# Substitutions in a minibinder against ribosomal silencing factor RsfS

A tryptophan on a β-strand marked the binding site on ribosomal silencing factor RsfS from *Candidatus* Kinetoplastibacterium. The site also took in a hydrophobic loop, several acidic side chains and a helical stretch rich in tyrosine and leucine. All structures and effects described here were computed, not measured experimentally.

Target sequence: MCIDKLQQNIIEILEDLKSQDIVILDTKSNTILFDKMIITTSSSNRHGRAIATNLYKTKNKLNKSIKIEGVENGDWIIVDLEDIVVHIMQKDYRDLYDLESLWNK

Starting minibinder: MEEEIRRLFEEMREVVEEVLRDPQARREMLELLEELERRRRRMPEPDEEKLPVLRRNFLRAVRAVRRRERRRRRRRRRR

Backbone model:
Amino acid sequence: MCIDKLQQNIIEILEDLKSQDIVILDTKSNTILFDKMIITTSSSNRHGRAIATNLYKTKNKLNKSIKIEGVENGDWIIVDLEDIVVHIMQKDYRDLYDLESLWNK
Amino acid sequence: MEEEIRRLFEEMREVVEEVLRDPQARREMLELLEELERRRRRMPEPDEEKLPVLRRNFLRAVRAVRRRERRRRRRRRRR
């Protein structure tokens, strides 16, 4: 599955679950951290976990290995989809770290 | 209080250097950490309750980058 199709599938899940403020960041081709980052805001720990769970359930459709970090706490969950990394963050944590400006130099 | 923030960032820097094996990944993560430290110094009031969350989530990001390093090495090493 190409990265654009993977991105679209992820965005559809995020929209279906009513996550807020979806931002897509493309990395430069010379970085090894990730090819693309998607950042979205969850309204609660439970909401963030629900989003992460739904992304995980689509692993067979996406034919990708998926690793999830931070689901226990839920404030900031990282879903590693190899070519795309998804950050699911509550508003306070998203504002504090401002990942958009850190990664999009 | 500033000593605790300084120790926190020094600790995170040490973890990056210990955990990440790719020099480029290490360099990129250290640059991000430096920018994060600069942002903390410019904040009008230190947000002490967020420091443990920052530490936890940064270390999780380092582990995610480490897993990406390992996957890239396996792709290049296919038999």

The 79-residue binder met the target mainly through its second and third helices. A script chose the substitutions, and each mutant was built on, and compared with, the best design so far.

## 1. p.Ala25Arg

The p.Ala25Arg mutant ranked worse than the starting design. Ala25, in binder helix 2, had rested against target Ile32. The mutant could not be placed reliably on the target, perhaps because a long, charged side chain did not fit beside this hydrophobic loop.

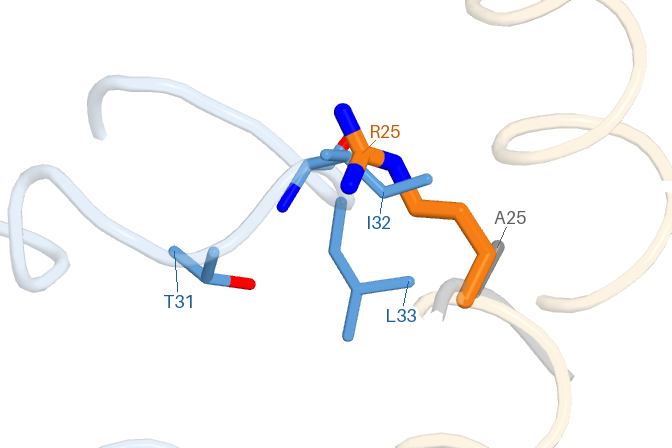
p.Ala25Arg overlaid on the earlier pose, with the old side chain gray, the new one orange and target Thr31, Ile32 and Leu33 blue. Dashes in these pictures mark polar contacts in a single prediction; the text counts only contacts that most of the models share.

## 2. p.Leu32Glu and p.Leu54Met

Together, p.Leu32Glu and p.Leu54Met were predicted to weaken binding. Binder Leu32 had lain against target Leu102 and Trp103, and binder Leu54 against target Tyr97. No dependable pose emerged. Burying a carboxylate among hydrophobic residues was a plausible cause, although this pair could not establish it.

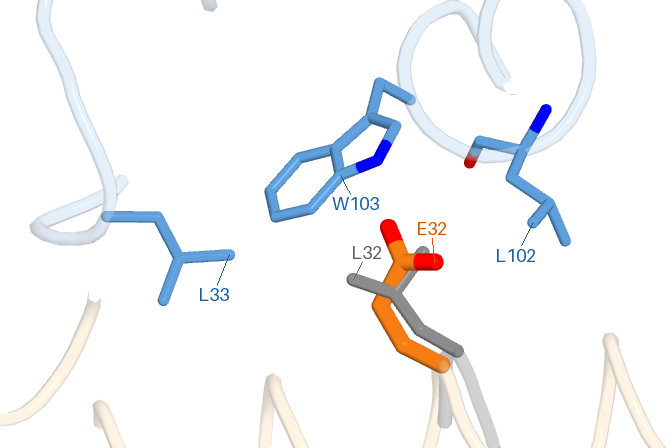
p.Leu32Glu overlaid on the earlier pose, with target Leu33, Leu102 and Trp103.

## 3. p.Leu32Met

With p.Leu32Met, the ranking was essentially unchanged. Methionine preserved the helix 2 contacts with target Leu102 and Trp103, suggesting that this patch accepted either hydrophobic side chain. Leucine was retained.

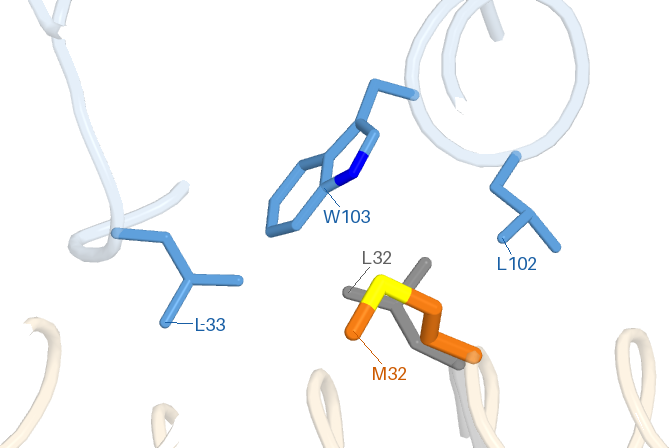
p.Leu32Met beside target Leu33, Leu102 and Trp103.

## 4. p.Glu28Tyr and p.Arg39Leu

The mutant combining p.Glu28Tyr and p.Arg39Leu ranked lower. In helix 2, Glu28 had hydrogen-bonded to target Thr31, while Arg39 had formed a salt bridge with target Asp98 and hydrogen bonds to its backbone and to Ser101. Losing either set of polar interactions might explain why the mutant lacked a reliable pose.

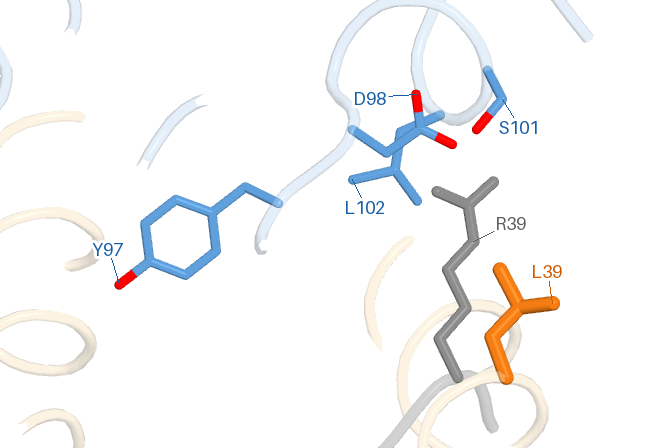
p.Arg39Leu overlaid on the earlier pose, with target Tyr97, Asp98, Ser101 and Leu102.

## 5. p.Glu28Arg and p.Glu31Met

Introducing p.Glu28Arg with p.Glu31Met gave a worse ranking. Binder Glu31 had made no consistent contact, so suspicion fell on the charge reversal at position 28, which removed a hydrogen-bond acceptor for target Thr31. The mutant's placement was uncertain, however, and neither substitution was tested alone.

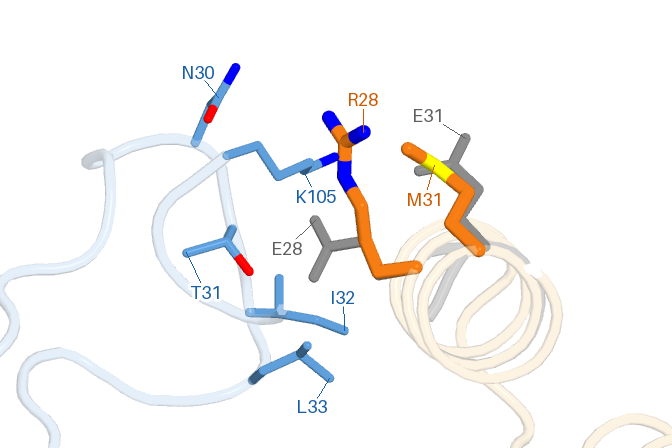
p.Glu28Arg and p.Glu31Met overlaid on the earlier pose, with target Asn30 to Leu33 and Lys105.

## 6. p.Glu35His

The p.Glu35His mutant ranked far better and became the best design so far. Glutamate at this helix 2 position had only leaned on target Leu102. Histidine kept that contact and hydrogen-bonded to the backbone of target Tyr97 and Asp98. Unlike a carboxylate, imidazole can donate hydrogen bonds, and it may also have relieved repulsion from Asp98. Binder Arg39 meanwhile moved its hydrogen bonds to the backbone of target Asp95 and Leu96.

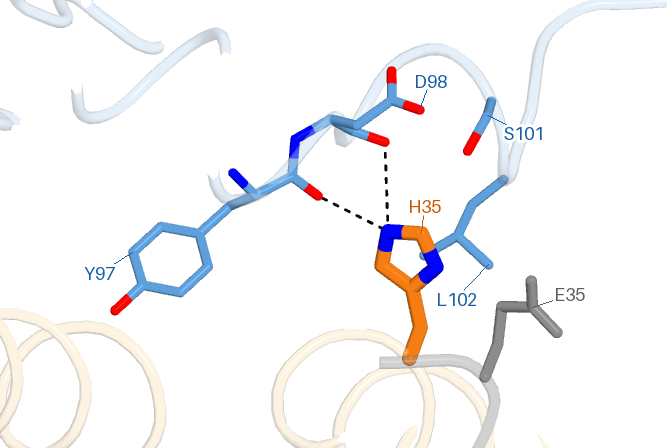
p.Glu35His with target Tyr97, Asp98, Ser101 and Leu102.

## 7. p.Lys50Gln

The substitution p.Lys50Gln was predicted to weaken binding greatly. Lys50, in helix 3, had formed a salt bridge with target Asp92 and lain along Tyr93 and Leu96. Glutamine retained only the Tyr93 contact, so both the charge and the reach of lysine probably mattered.

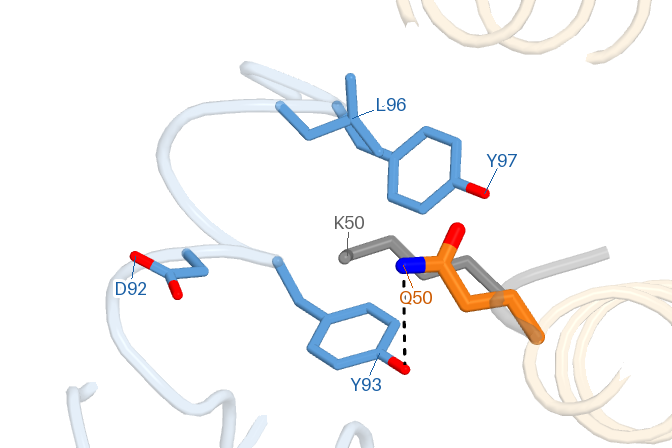
p.Lys50Gln with target Asp92, Tyr93, Leu96 and Tyr97.

## 8. p.Glu49Ala and p.Lys50Val

Paired, p.Glu49Ala and p.Lys50Val ranked far lower. Neither new side chain held a lasting contact. Binder Glu49, in a loop, had only grazed target Tyr93, so the lost salt bridge to target Asp92 was the likelier cause, as in the preceding mutant.

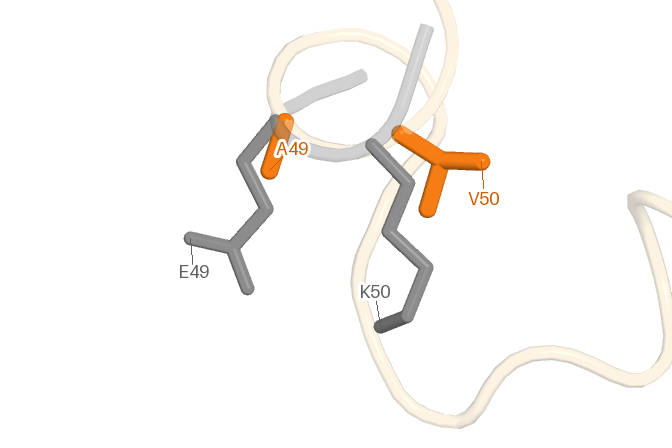
p.Lys50Val and p.Glu49Ala, with the old binder overlaid on the new pose.

## 9. p.Asp22Glu and p.Leu54Met

The combination of p.Asp22Glu and p.Leu54Met ranked about the same and was not kept. Either acid at binder loop position 22 merely brushed target Ile32, and methionine reproduced leucine's contacts with target Trp76 and Tyr97. This tolerance pointed to p.Leu32Glu as the liability in mutant 2.

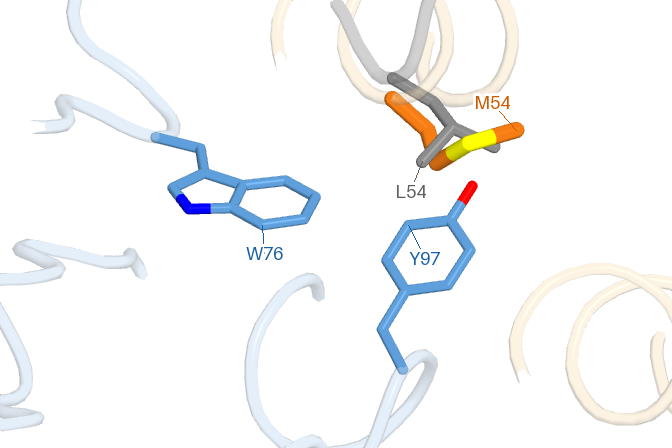
p.Leu54Met beside target Trp76 and Tyr97.

## 10. p.Gln24Arg and p.Ala64Ile

Jointly, p.Gln24Arg and p.Ala64Ile were predicted to strengthen binding, and both were carried forward. Binder residue 24 touched target Ile32 before and after. In helix 3, Ala64 had scarcely reached target Asp80, whereas isoleucine settled against Asp80 and Val85, plausibly filling a gap over the target's strands.

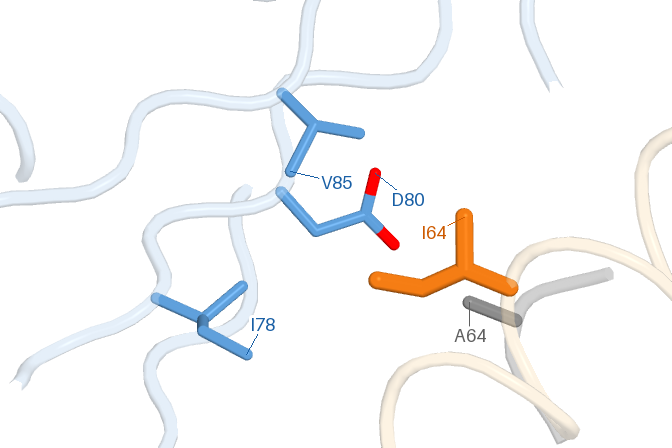
p.Ala64Ile with target Ile78, Asp80 and Val85.

## 11. p.Arg68Met

The p.Arg68Met mutant ranked far worse. Arg68, in helix 3, had contacted target Phe34 and hydrogen-bonded to the backbone of Glu82. Methionine touched target Leu33, Phe34 and Asp80, but the pose shifted, and binder Glu28 and Met29 lost contact with Leu33. Arginine's polar tip may have helped hold the binder in register.

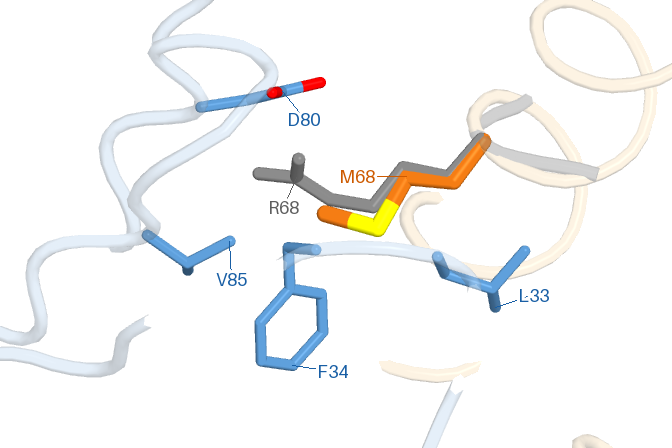
p.Arg68Met with target Leu33, Phe34, Asp80 and Val85, the old binder overlaid on the new pose.

## 12. p.Arg60Ala

With p.Arg60Ala, the design ranked higher, and the substitution was kept. Alanine still touched target Glu69 but gave up arginine's salt bridge to it. The contacts did not explain the gain, though reduced crowding or repulsion along the arginine-rich helix 3 was a possibility.

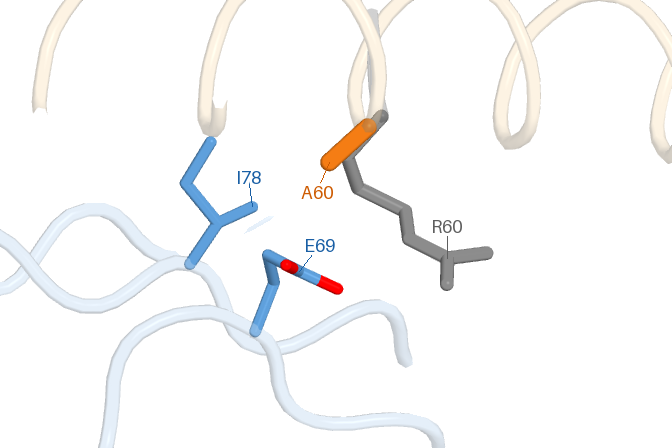
p.Arg60Ala beside target Glu69 and Ile78.

## 13. p.Glu28Asp and p.Arg39Met

Combining p.Glu28Asp with p.Arg39Met left the ranking about level, and neither was adopted. Aspartate preserved the hydrogen bonds to target Thr31 and the Ile32 backbone. Methionine lost arginine's hydrogen bonds but stayed against target Tyr97. Those bonds may have been dispensable with binder His35 present, or offset by new contacts such as binder Glu31 against target Leu102.

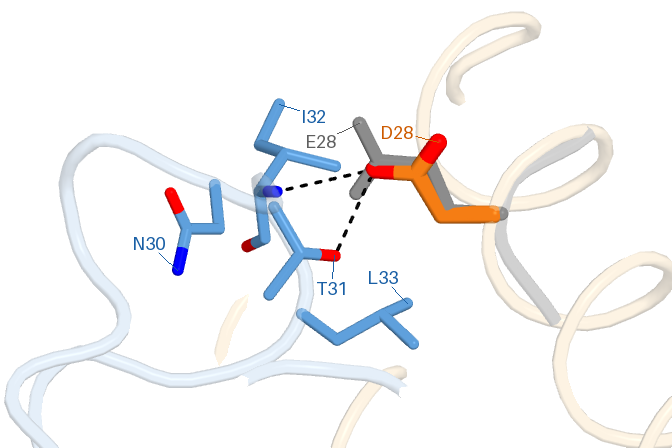
p.Glu28Asp with target Asn30, Thr31, Ile32 and Leu33.

## 14. p.Val53Phe

A large weakening of binding was predicted for p.Val53Phe. Val53, in helix 3, had nestled against target Trp76 and Tyr93, whereas phenylalanine met Asn73 instead. Binder Lys50 also lost its salt bridge to target Asp92, suggesting that the ring was too bulky and disturbed its surroundings.

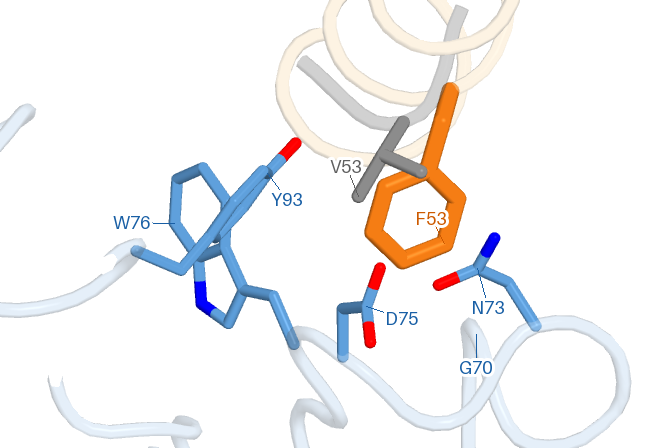
p.Val53Phe with target Asn73, Trp76 and Tyr93.

## 15. p.Glu28His and p.Arg56Ala

The mutant carrying p.Glu28His and p.Arg56Ala ranked far lower. Histidine exchanged the hydrogen bonds to target Thr31 and Ile32 for bonding to the Asn30 backbone, and alanine lost arginine's contact with target Gly70. Binder Met29, Leu54 and Ile64 also lost hydrophobic contacts. Either substitution could have contributed, although every mutant without an acid at position 28 had ranked worse.

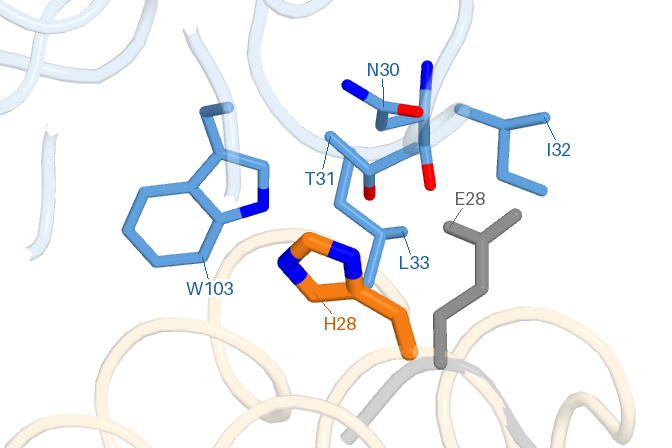
p.Glu28His with target Asn30 to Leu33 and Trp103.

## 16. p.Leu54Phe

The substitution p.Leu54Phe ranked worse. Leucine in helix 3 had spanned target Trp76 and Tyr97, but phenylalanine touched only Tyr97, and binder Lys50 parted from target Leu96. A rigid ring apparently fitted this aromatic surface less well than leucine or methionine.

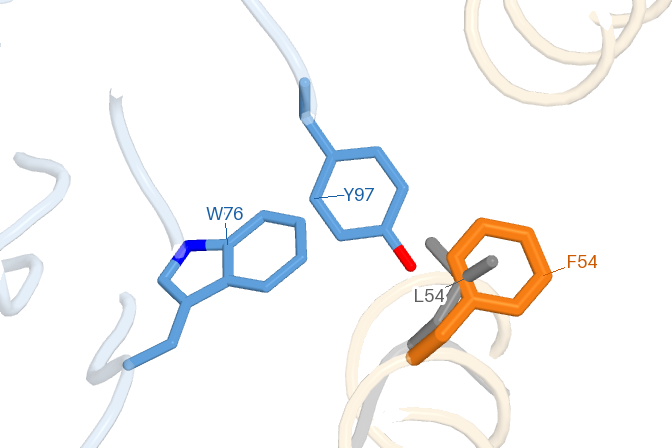
p.Leu54Phe beside target Trp76 and Tyr97.

## 17. p.Arg24Gln

The reversion p.Arg24Gln made little difference to the ranking, so arginine stayed. Both side chains reached from helix 2 to target Ile32. Their equivalence implied that p.Ala64Ile had supplied most of the gain in mutant 10.

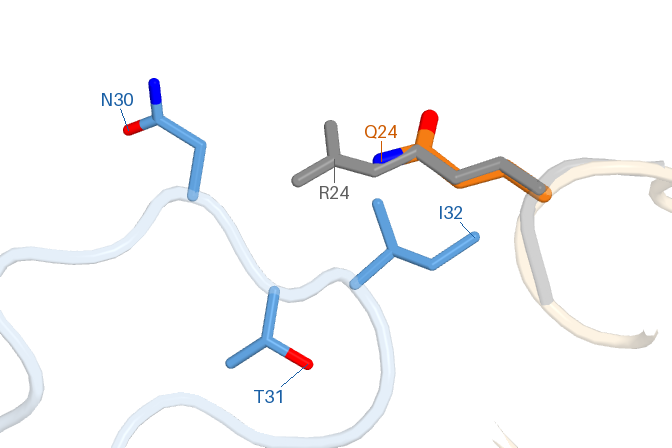
p.Arg24Gln with target Asn30, Thr31 and Ile32.

## 18. p.Arg56His

The p.Arg56His mutant ranked on a par with the best design so far and was not kept. Arginine in helix 3 had rested on target Gly70, while histidine only skimmed Glu69 and Gly70. That contact thus seemed minor, which hinted that p.Glu28His was the greater liability in mutant 15.

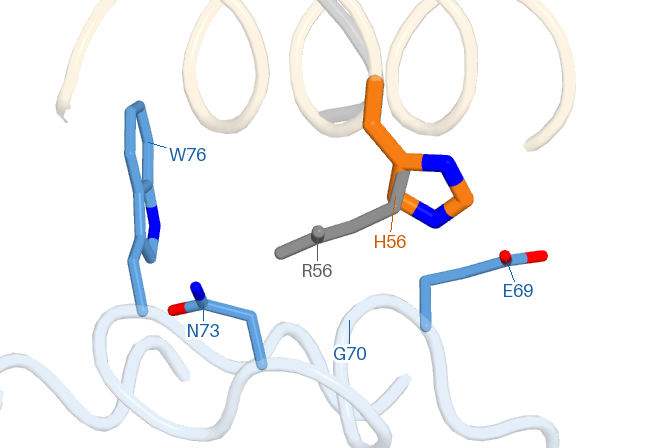
p.Arg56His with target Glu69, Gly70, Asn73 and Trp76.

## The final design and the target's preferences

The best design overall was mutant 12, which carried p.Gln24Arg, p.Glu35His, p.Arg60Ala and p.Ala64Ile. It ranked far better than the starting design, and its interface was predicted with confidence.

Final sequence: MEEEIRRLFEEMREVVEEVLRDPRARREMLELLEHLERRRRRMPEPDEEKLPVLRRNFLAAVRIVRRRERRRRRRRRRR

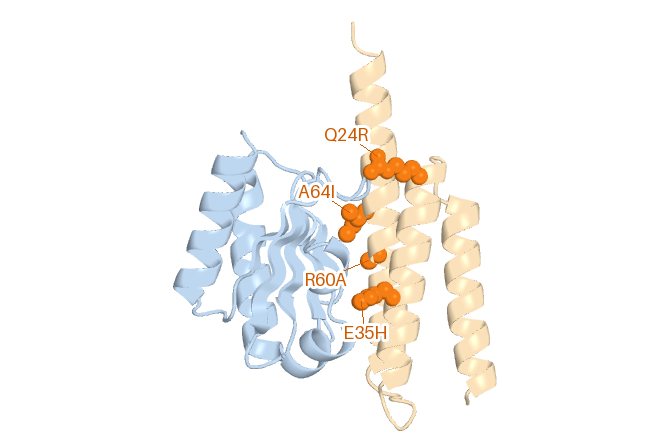
The final complex, with the target pale blue, the binder pale orange and side chains differing from the start as orange spheres.

On binder helix 2, the predictions favored histidine at position 35 to bond with the backbone of target Tyr97 and Asp98, leucine or methionine at 32 against target Leu102 and Trp103, and a small residue at 25. Paired substitutions also suggested keeping an acid at 28 for target Thr31.

On helix 3, they favored lysine at 50 for target Asp92, with valine at 53 and leucine or methionine at 54 around target Trp76. Further along, they preferred alanine at 60, isoleucine at 64 over target Val85, and arginine at 68 beside target Phe34.

Binder positions 22, 24, 39 and 56 tolerated some change. The predictions argued against aromatic rings at 53 and 54, charge at 25 or 32, and replacing Lys50 or Arg68 with shorter, neutral side chains.